Student: The target is a bacterial phage tail assembly protein.

Target sequence: MEKEKNLTQAAEAEAAAVEARKKQEMEDNPFLVFFKKPHTFEGVSYESVDLSGLEDLHAADMIAVNKTIERGGTVNVLPEMSLEYACLISARATGKPVEFFNALPPKEALKVKNRVTNFLYGED

Starting minibinder: SESALEAVEEKERELPGFADMMEEVYEDFPELKKYMASKDPAVQAEAKKIIDLLYEEFLEEQAQ

Structure prediction before any mutation:
Amino acid sequence: MEKEKNLTQAAEAEAAAVEARKKQEMEDNPFLVFFKKPHTFEGVSYESVDLSGLEDLHAADMIAVNKTIERGGTVNVLPEMSLEYACLISARATGKPVEFFNALPPKEALKVKNRVTNFLYGED
Amino acid sequence: SESALEAVEEKERELPGFADMMEEVYEDFPELKKYMASKDPAVQAEAKKIIDLLYEEFLEEQAQ
């Protein structure tokens, strides 16, 4: 292969290395969610969010989240499908404001929701 | 009557870009098809909320 400063080949090699690193990090940490595009919140750019704090939540956290939703005028009959429930739980698990999660594009919010609901309600 | 699944499949046939988006969603959320086909009205209603949000995202991407 010609070696004369092929920046496209170098960029492709670096991108592949980055994706391999992300894949390894997700294998090491099942609570790590990478965003397809960096999420900018309050001037800070995030490539991922770590939901490992889910393991530290208690039933009181889930009850408090349901009460918050009910105060908003909605009865949450299916929390395992609710994006609002998942965002509120994620905020408690991460210490991030709920606005961080509410500002995610729907596809990224669904990734977060699936990790939350699989942890809280998943079987098999 | 029309299920959420049938409605989404029609949009996917009419809009290849939306079909591409939904394939990515189904990889991350395979249970969504089951929810869209559910006979339980509460499950159907929640699935429709999710689909509406995804469709709005698609339309916003189209406008860019």
């Amino acid at each position: 292969m010609e070696k004369e400063k092929n920046l496209t080949q170098a960029a492709e090699a670096e991108a592949a290395a980055v994706e391999a690193r992300k894949k390894q990090e997700m294998e090491d940490n099942p609570f790590l969610v990478f965003f397809k595009k960096p999420h900018t919140f309050e001037g800070v750019s995030y490539e991922s969010v770590d939901l490992s704090g889910l393991e530290d939540l208690h039933a009181a956290d889930m009850i408090a989240v349901n009460k918050t939703i009910e105060r908003g005028g909605t009865v949450n009959v299916l929390p395992e499908m609710s994006l609002e429930y998942a965002c509120l739980i994620s905020a408690r698990a991460t210490g991030k404001p709920v606005e961080f999660f509410n500002a995610l594009p729907p596809k990224e919010a669904l990734k977060v929701k699936n990790r939350v609901t699989n942890f809280l309600y998943g079987e098999d | 009557s029309e299920s959420a699944l049938e409605a989404v499949e029609e949009k996917e046939r009419e809009l290849p870009g939306f079909a591409d988006m939904m394939e990515e969603v189904y990889e991350d959320f395979p249970e969504l098809k089951k929810y869209m086909a559910s006979k339980d009205p509460a499950v159907q209603a929640e699935a429709k909320k999710i689909i509406d949000l995804l469709y709005e995202e698609f339309l916003e991407e189209q406008a860019q």

The structures and binding effects here are model predictions, so experiments might show something different.

The first candidate changes S to T at position 3 and D to E at position 28. In the binder, S3 has no steady target contact, while D28 rests against target K111 and makes a backbone hydrogen bond to target N114. Is this an upgrade?

Tutor: No, it is predicted to be more of a sidegrade, so the parent sequence, our best so far, stays. E28 keeps both contacts and adds a salt bridge to target R115, probably through its longer reach, but with no evident benefit.

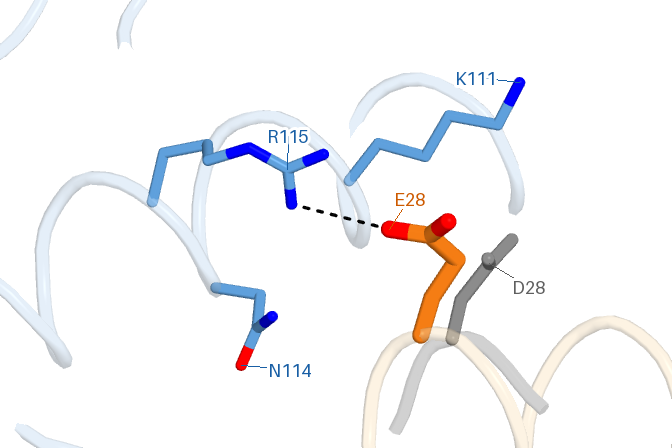
D to E at position 28, with the old side chain gray, the new one orange, and target K111, N114 and R115 blue. Here and below, any dashes link polar atoms that lie close in one sampled model; only those that persist from model to model count as bonds in the text.

Student: Take D to R at position 28, beside target K111 and N114, and V to A at position 43, where valine touches target L78 and M81. Does the binder bind more or less avidly?

Tutor: Less avidly, the predictions suggest, and no reliable pose emerges. Arginine may repel the target's lysine, and alanine may cover too little of the hydrophobic patch.

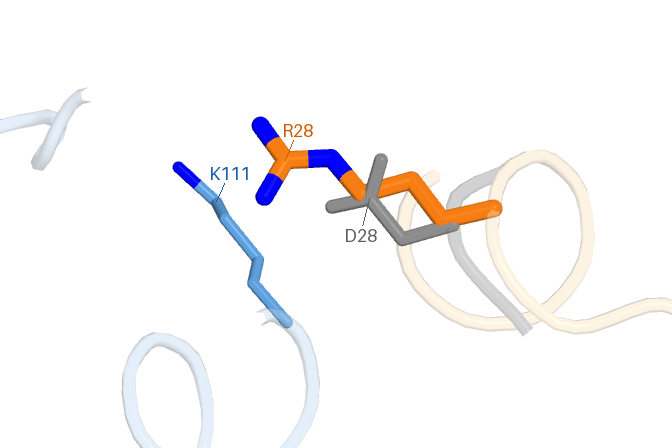
D to R at position 28, overlaid on the parent pose near target K111.

Student: Next come D to Q at position 28, V to F at position 43 and E to W at position 61. The old residues meet target K111 and N114, target L78 and M81, and, faintly, target K107, respectively. Should this candidate keep, gain or lose binding?

Tutor: It is expected to lose binding, and its placement is uncertain. Lost negative charge near the target's lysines or crowding by the rings could be responsible.

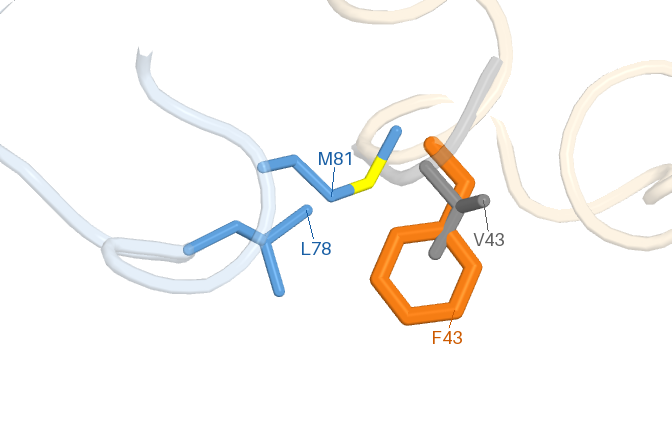
V to F at position 43, overlaid on the parent pose near target L78 and M81.

Student: Binder V25 touches target K107, while binder E57 lies against target P106 and K107 and hydrogen-bonds to that lysine's backbone. Indicate whether V to M at position 25 with E to L at position 57 raises, lowers or preserves binding.

Tutor: It lowers predicted binding, leaving no trustworthy pose. Leucine's side chain cannot hydrogen-bond, which may matter, though methionine could contribute too.

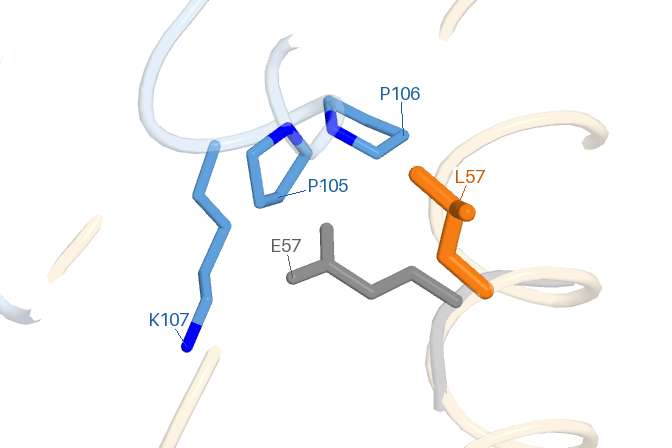
E to L at position 57, overlaid on the parent pose near target P105, P106 and K107.

Student: Suppose E to L at position 57 comes instead with M to D at position 21, where methionine also touches target K107. Does that do anything to binding?

Tutor: Yes, it weakens it in the model, again without a clear pose. Suspicion falls on the shared leucine, although neither candidate isolates it.

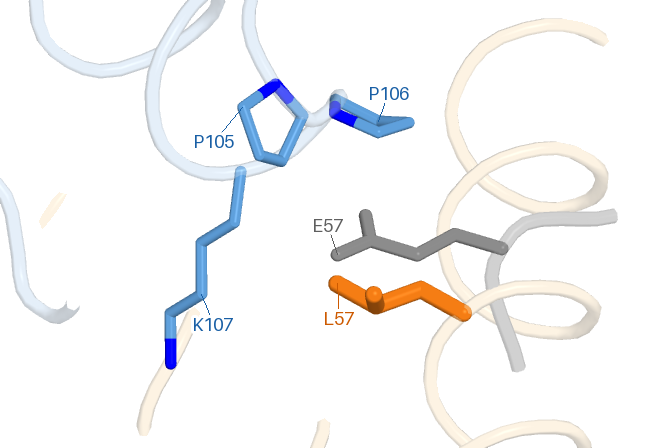
E to L at position 57, with target P105, P106 and K107.

Student: Consider V to E at position 25, next to target K107, and E to L at position 46, where glutamate lies against target L78 and M81. Is that an upgrade?

Tutor: No, a predicted downgrade, with contacts too uncertain to read. Leucine looks suited to those hydrophobic neighbors, but perhaps the site needs a polar tip, or a charge at position 25 disturbs the binder's packing.

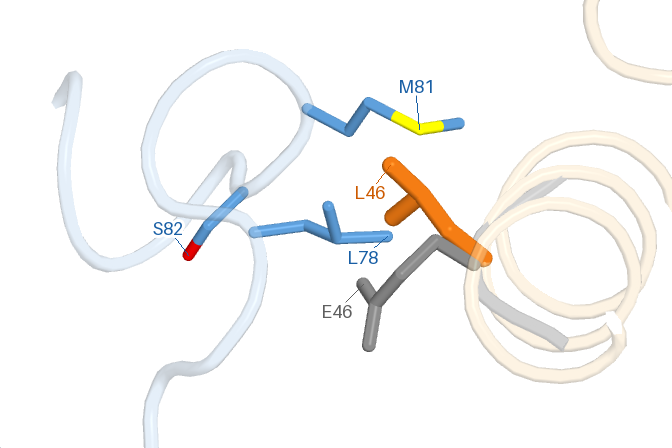
E to L at position 46, overlaid on the parent pose near target L78, M81 and S82.

Student: Now take E to M at position 2, A to K at position 19 and D to E at position 28. Of the old residues, only D28 steadily touches the target, at K111 and N114. Is binding more or less avid?

Tutor: Apparently neither; computed binding looks unchanged, and the parent sequence stays. E28 still meets target K111, while both it and binder F29 let go of target N114, suggesting those contacts are dispensable.

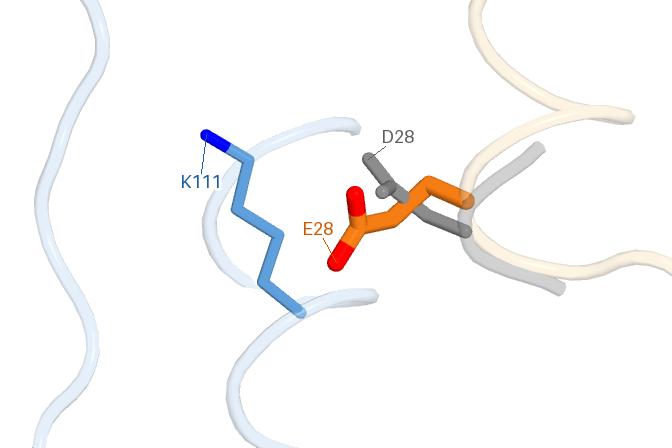
D to E at position 28, with target K111.

Student: Binder F29 sits against target L110 and N114, binder E46 meets target L78 and M81, and binder E61 grazes target K107. With F to R at position 29, E to N at position 46 and E to K at position 61, is binding kept, gained or lost?

Tutor: It is expected to be lost in part, and no dependable pose appears. Each change makes the binder more positive against a lysine-rich surface, and arginine probably suits target L110 less than phenylalanine does.

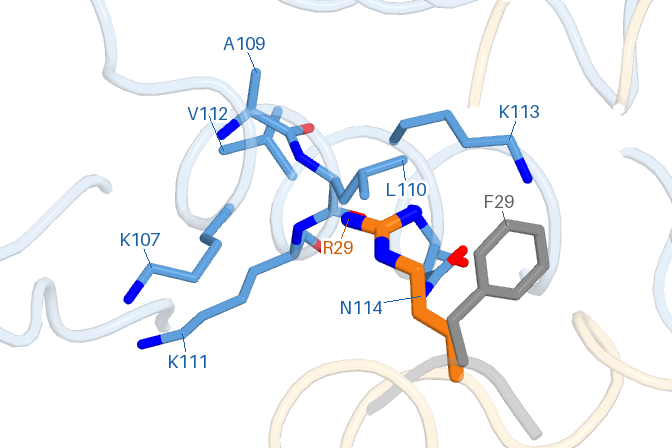
F to R at position 29, overlaid on the parent pose near target K107, L110, K111 and N114.

Student: Binder E24 forms salt bridges with target K36 and K107. Tell me whether E to W at position 24, plus E to I at position 46 beside target L78 and M81, raises, lowers or preserves binding.

Tutor: It lowers modelled binding, and the arrangement is unresolved. Tryptophan cannot form those bridges, and a hydrophobic residue at position 46 may again be unsuitable.

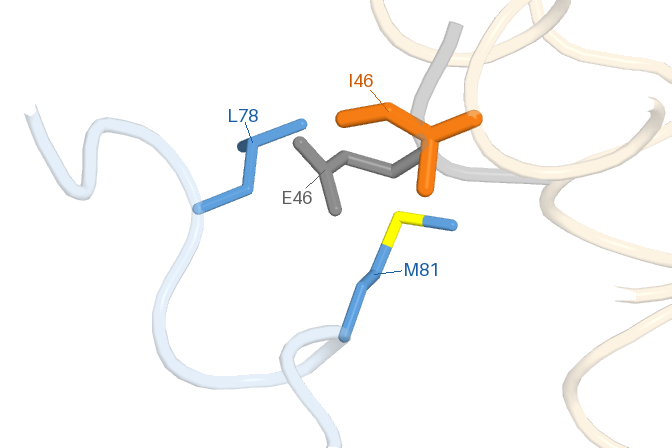
E to I at position 46, overlaid on the parent pose near target L78 and M81.

Student: What about D to E at position 28, by target K111 and N114, with Y to E at position 35, where tyrosine leans on target M81? Is it an upgrade?

Tutor: Yes, a predicted upgrade, and it becomes the parent sequence. E35 still meets target M81, while E28 only brushes target K111. Binder F29 gains target K111 and binder A42 gains target V77 and L78, though some contacts go, including binder E24's bridge to target K36 and binder E57's hydrogen bond. Since earlier candidates with E28 look neutral, E35 is the likelier contributor, perhaps by complementing the target's positive charge.

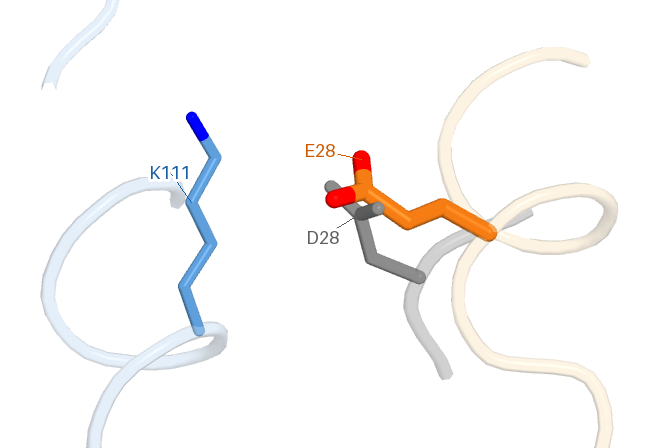
D to E at position 28, beside target K111.

Student: Binder V25 now grazes target K107 and L110, and binder E35 touches target M81. After V to W at position 25 and E to I at position 35, is binding more or less avid?

Tutor: Far less avid, by prediction, with no credible pose. Tryptophan may be too bulky, and isoleucine removes the newly added charge.

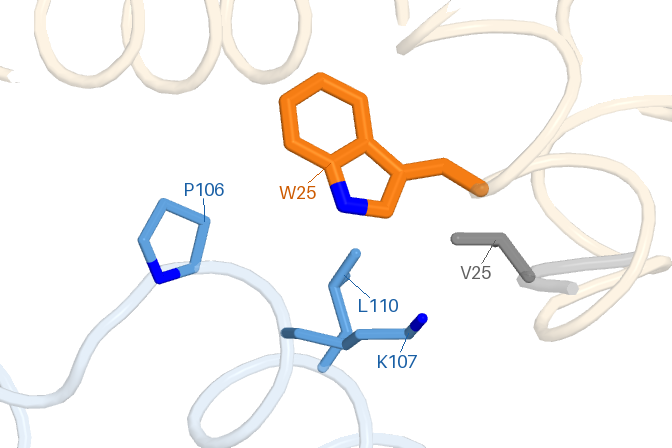
V to W at position 25, with target P106, K107 and L110.

Student: Next are E to I at position 28, F to M at position 29 and E to D at position 46. E28 brushes target K111, F29 covers target L110, K111 and N114, and E46 touches target M81 and hydrogen-bonds to target N76. Should the binder keep, gain or lose binding?

Tutor: It is predicted to lose binding and cannot be placed reliably. Aspartate may fall short of target N76, but losing the ring or E28's charge could matter as much.

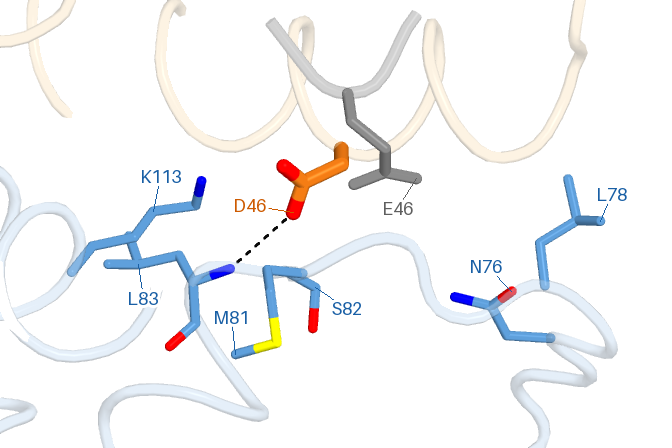
E to D at position 46, with target N76, L78, M81 and S82.

Student: Binder L15 lies in a loop without steady target contact, and binder V43 touches target M81. Indicate what L to G at position 15 with V to I at position 43 does to binding.

Tutor: It raises predicted binding greatly, and both changes enter the parent sequence. I43 rests on target L78. Binder E28 gains a salt bridge to target K107, binder F29 trades target N114 for K107, and binder E31 hydrogen-bonds to target N114. Isoleucine may fill the hydrophobic patch better, and glycine may let the helices resettle; the credit cannot be divided.

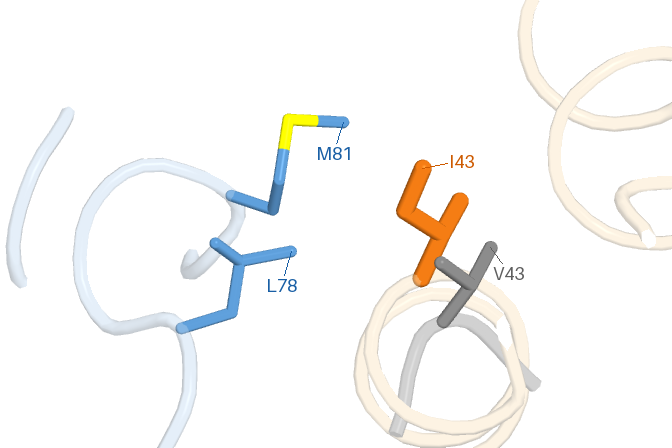
V to I at position 43, with target L78 and M81.

Student: Binder E35 now touches target M81 and forms a salt bridge with target K113, binder I43 meets target L78, and binder K49 skims target N76. Do E to H at position 35, I to V at position 43 and K to L at position 49 do anything to binding?

Tutor: Yes, they weaken it sharply in the model. H35 keeps target M81 but lacks the bridge, V43 scarcely reaches target L78 and M81, and L49 has no steady contact. Binder E46 swaps its hydrogen bond from target N76 to the backbone of target L83, and binder E31 leaves target N114. Lost charge pairing and looser packing are plausible causes.

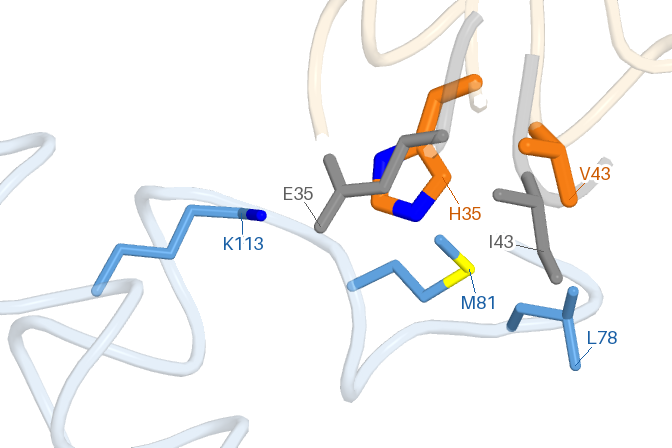
E to H at position 35 and I to V at position 43, with target L78, M81 and K113.

Student: Consider K to E at position 34, E to A at position 35 and E to F at position 46. K34 has no steady target partner, E35 meets target M81 and K113, and E46 meets target N76, M81 and S82. Is this an upgrade?

Tutor: No, a large predicted downgrade, without a settled pose. Alanine cannot bridge to target K113, nor phenylalanine hydrogen-bond to target N76, which may explain it.

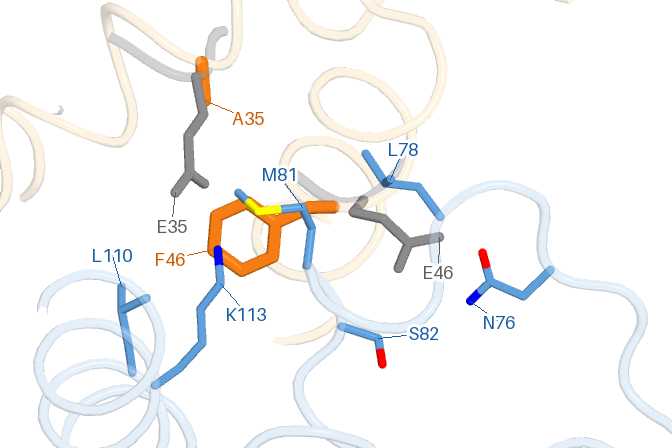
E to F at position 46 and E to A at position 35, overlaid on the parent pose near target N76, M81 and K113.

Student: Binder A7 and K48 make no lasting target contact. After A to E at position 7 and K to A at position 48, is binding more or less avid?

Tutor: Apparently neither; predicted binding looks unchanged, so neither is kept. The new residues also lack steady contacts, and binder I43 picks up target M81 to no clear effect.

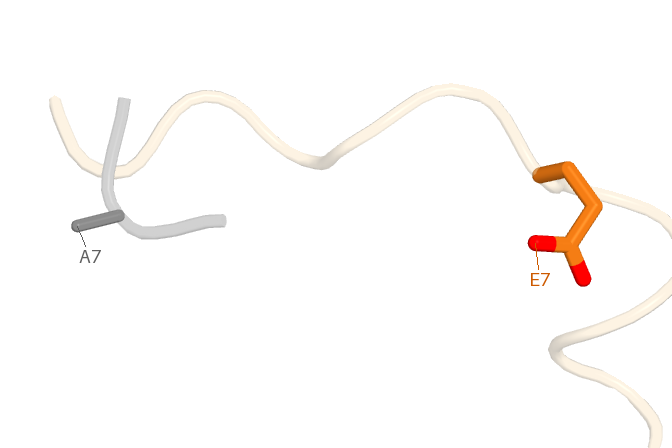
A to E at position 7, with the old binder overlaid on the new pose.

Student: Binder E2 and M22 likewise lack steady target contacts. Should E to M at position 2 with M to Q at position 22 keep, gain or lose binding?

Tutor: It is expected to lose binding. Neither new residue engages the target, yet binder E31 loses its hydrogen bond to target N114. M2 also appears in a neutral candidate, so Q22 is more suspect, perhaps disturbing the binder's own packing.

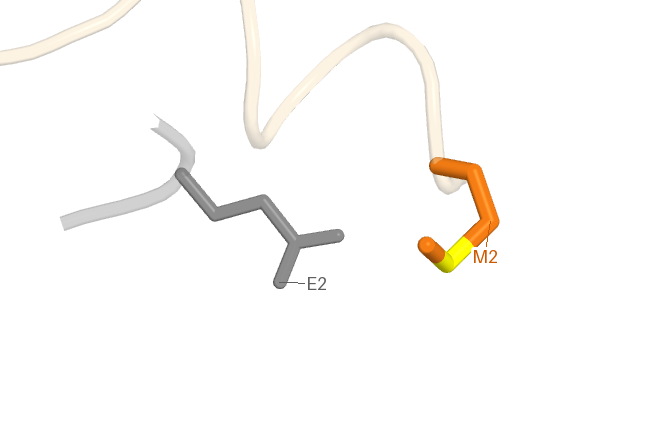
E to M at position 2, with the old binder overlaid on the new pose.

Student: Take A to E at position 7, A to E at position 45 and D to L at position 52, all sites without steady target contact. Do they raise, lower or preserve binding?

Tutor: They raise predicted binding, and all three join the parent sequence. None engages the target directly. Binder I43 gains target M81, but that also happens in the neutral candidate carrying E7, so the contacts do not explain this gain.

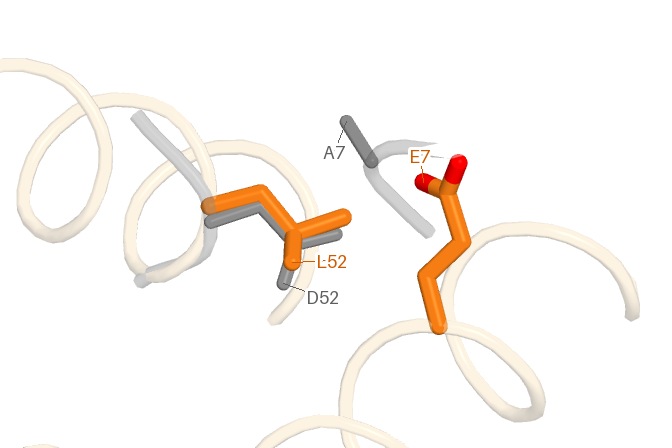
A to E at position 7 and D to L at position 52, with the old binder overlaid on the new pose.

Student: Binder E35 meets target M81 and K113, and binder D40, in a loop, grazes target L78. Does E to Y at position 35 with D to W at position 40 affect binding at all?

Tutor: Yes, it greatly weakens computed binding, and no convincing pose remains. Restoring tyrosine forfeits the salt bridge, while tryptophan may crowd the target's loop.

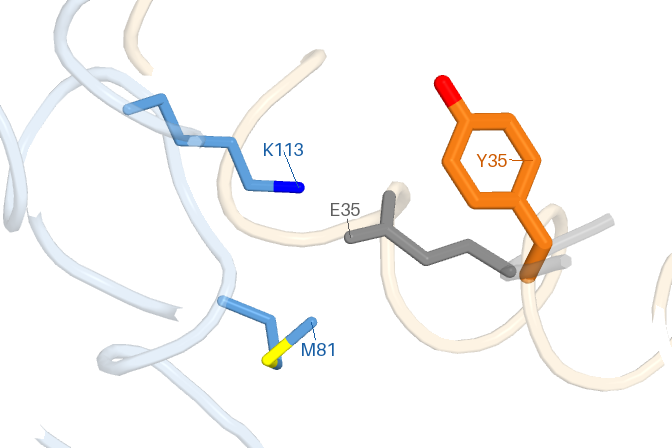
E to Y at position 35, overlaid on the parent pose near target M81 and K113.

Student: Which design is best overall?

Tutor: The last parent sequence, predicted to bind far better than the start and with a confidently modelled interface: SESALEEVEEKEREGPGFADMMEEVYEEFPELKKEMASKDPAIQEEAKKIILLLYEEFLEEQAQ

It carries E7, G15, E28, E35, I43, E45 and L52.

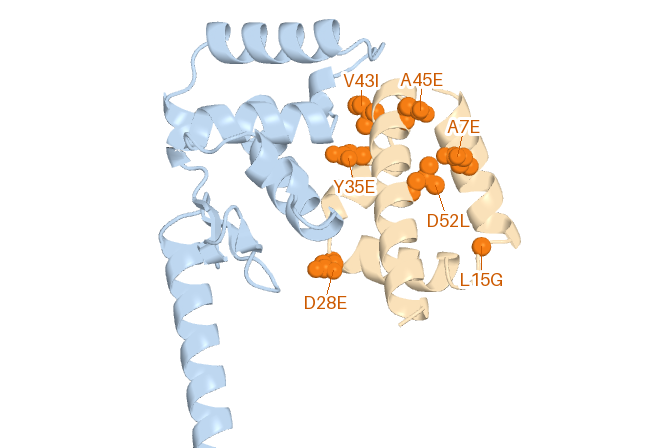
The final complex, with the target pale blue, the binder pale orange and side chains that differ from the start as orange spheres.

Student: What does this target want from a binder?

Tutor: The predictions favor hydrophobic packing bordered by glutamates. The binder's aromatic F29 covers target K107, L110 and K111. Small A42 fits against target V77 and L78, and larger I43 against target L78 and M81. Binder I50 meets target L83, L110 and K113, while binder L53, L54 and E57 gather around target P106, though positions 42, 50, 53 and 54 are never varied.

Around that core, binder E28 pairs with target K107, binder E35 pairs with target K113, binder E46 hydrogen-bonds to target N76, and binder E31 touches target N114.

The predictions disfavor replacing the glutamates at binder positions 35, 46 and 57, adding positive charge opposite the target's lysines, removing the ring at 29, putting bulk or charge at 25, or using a small or aromatic residue at 43. Because every candidate combines changes, each of these preferences is an inference.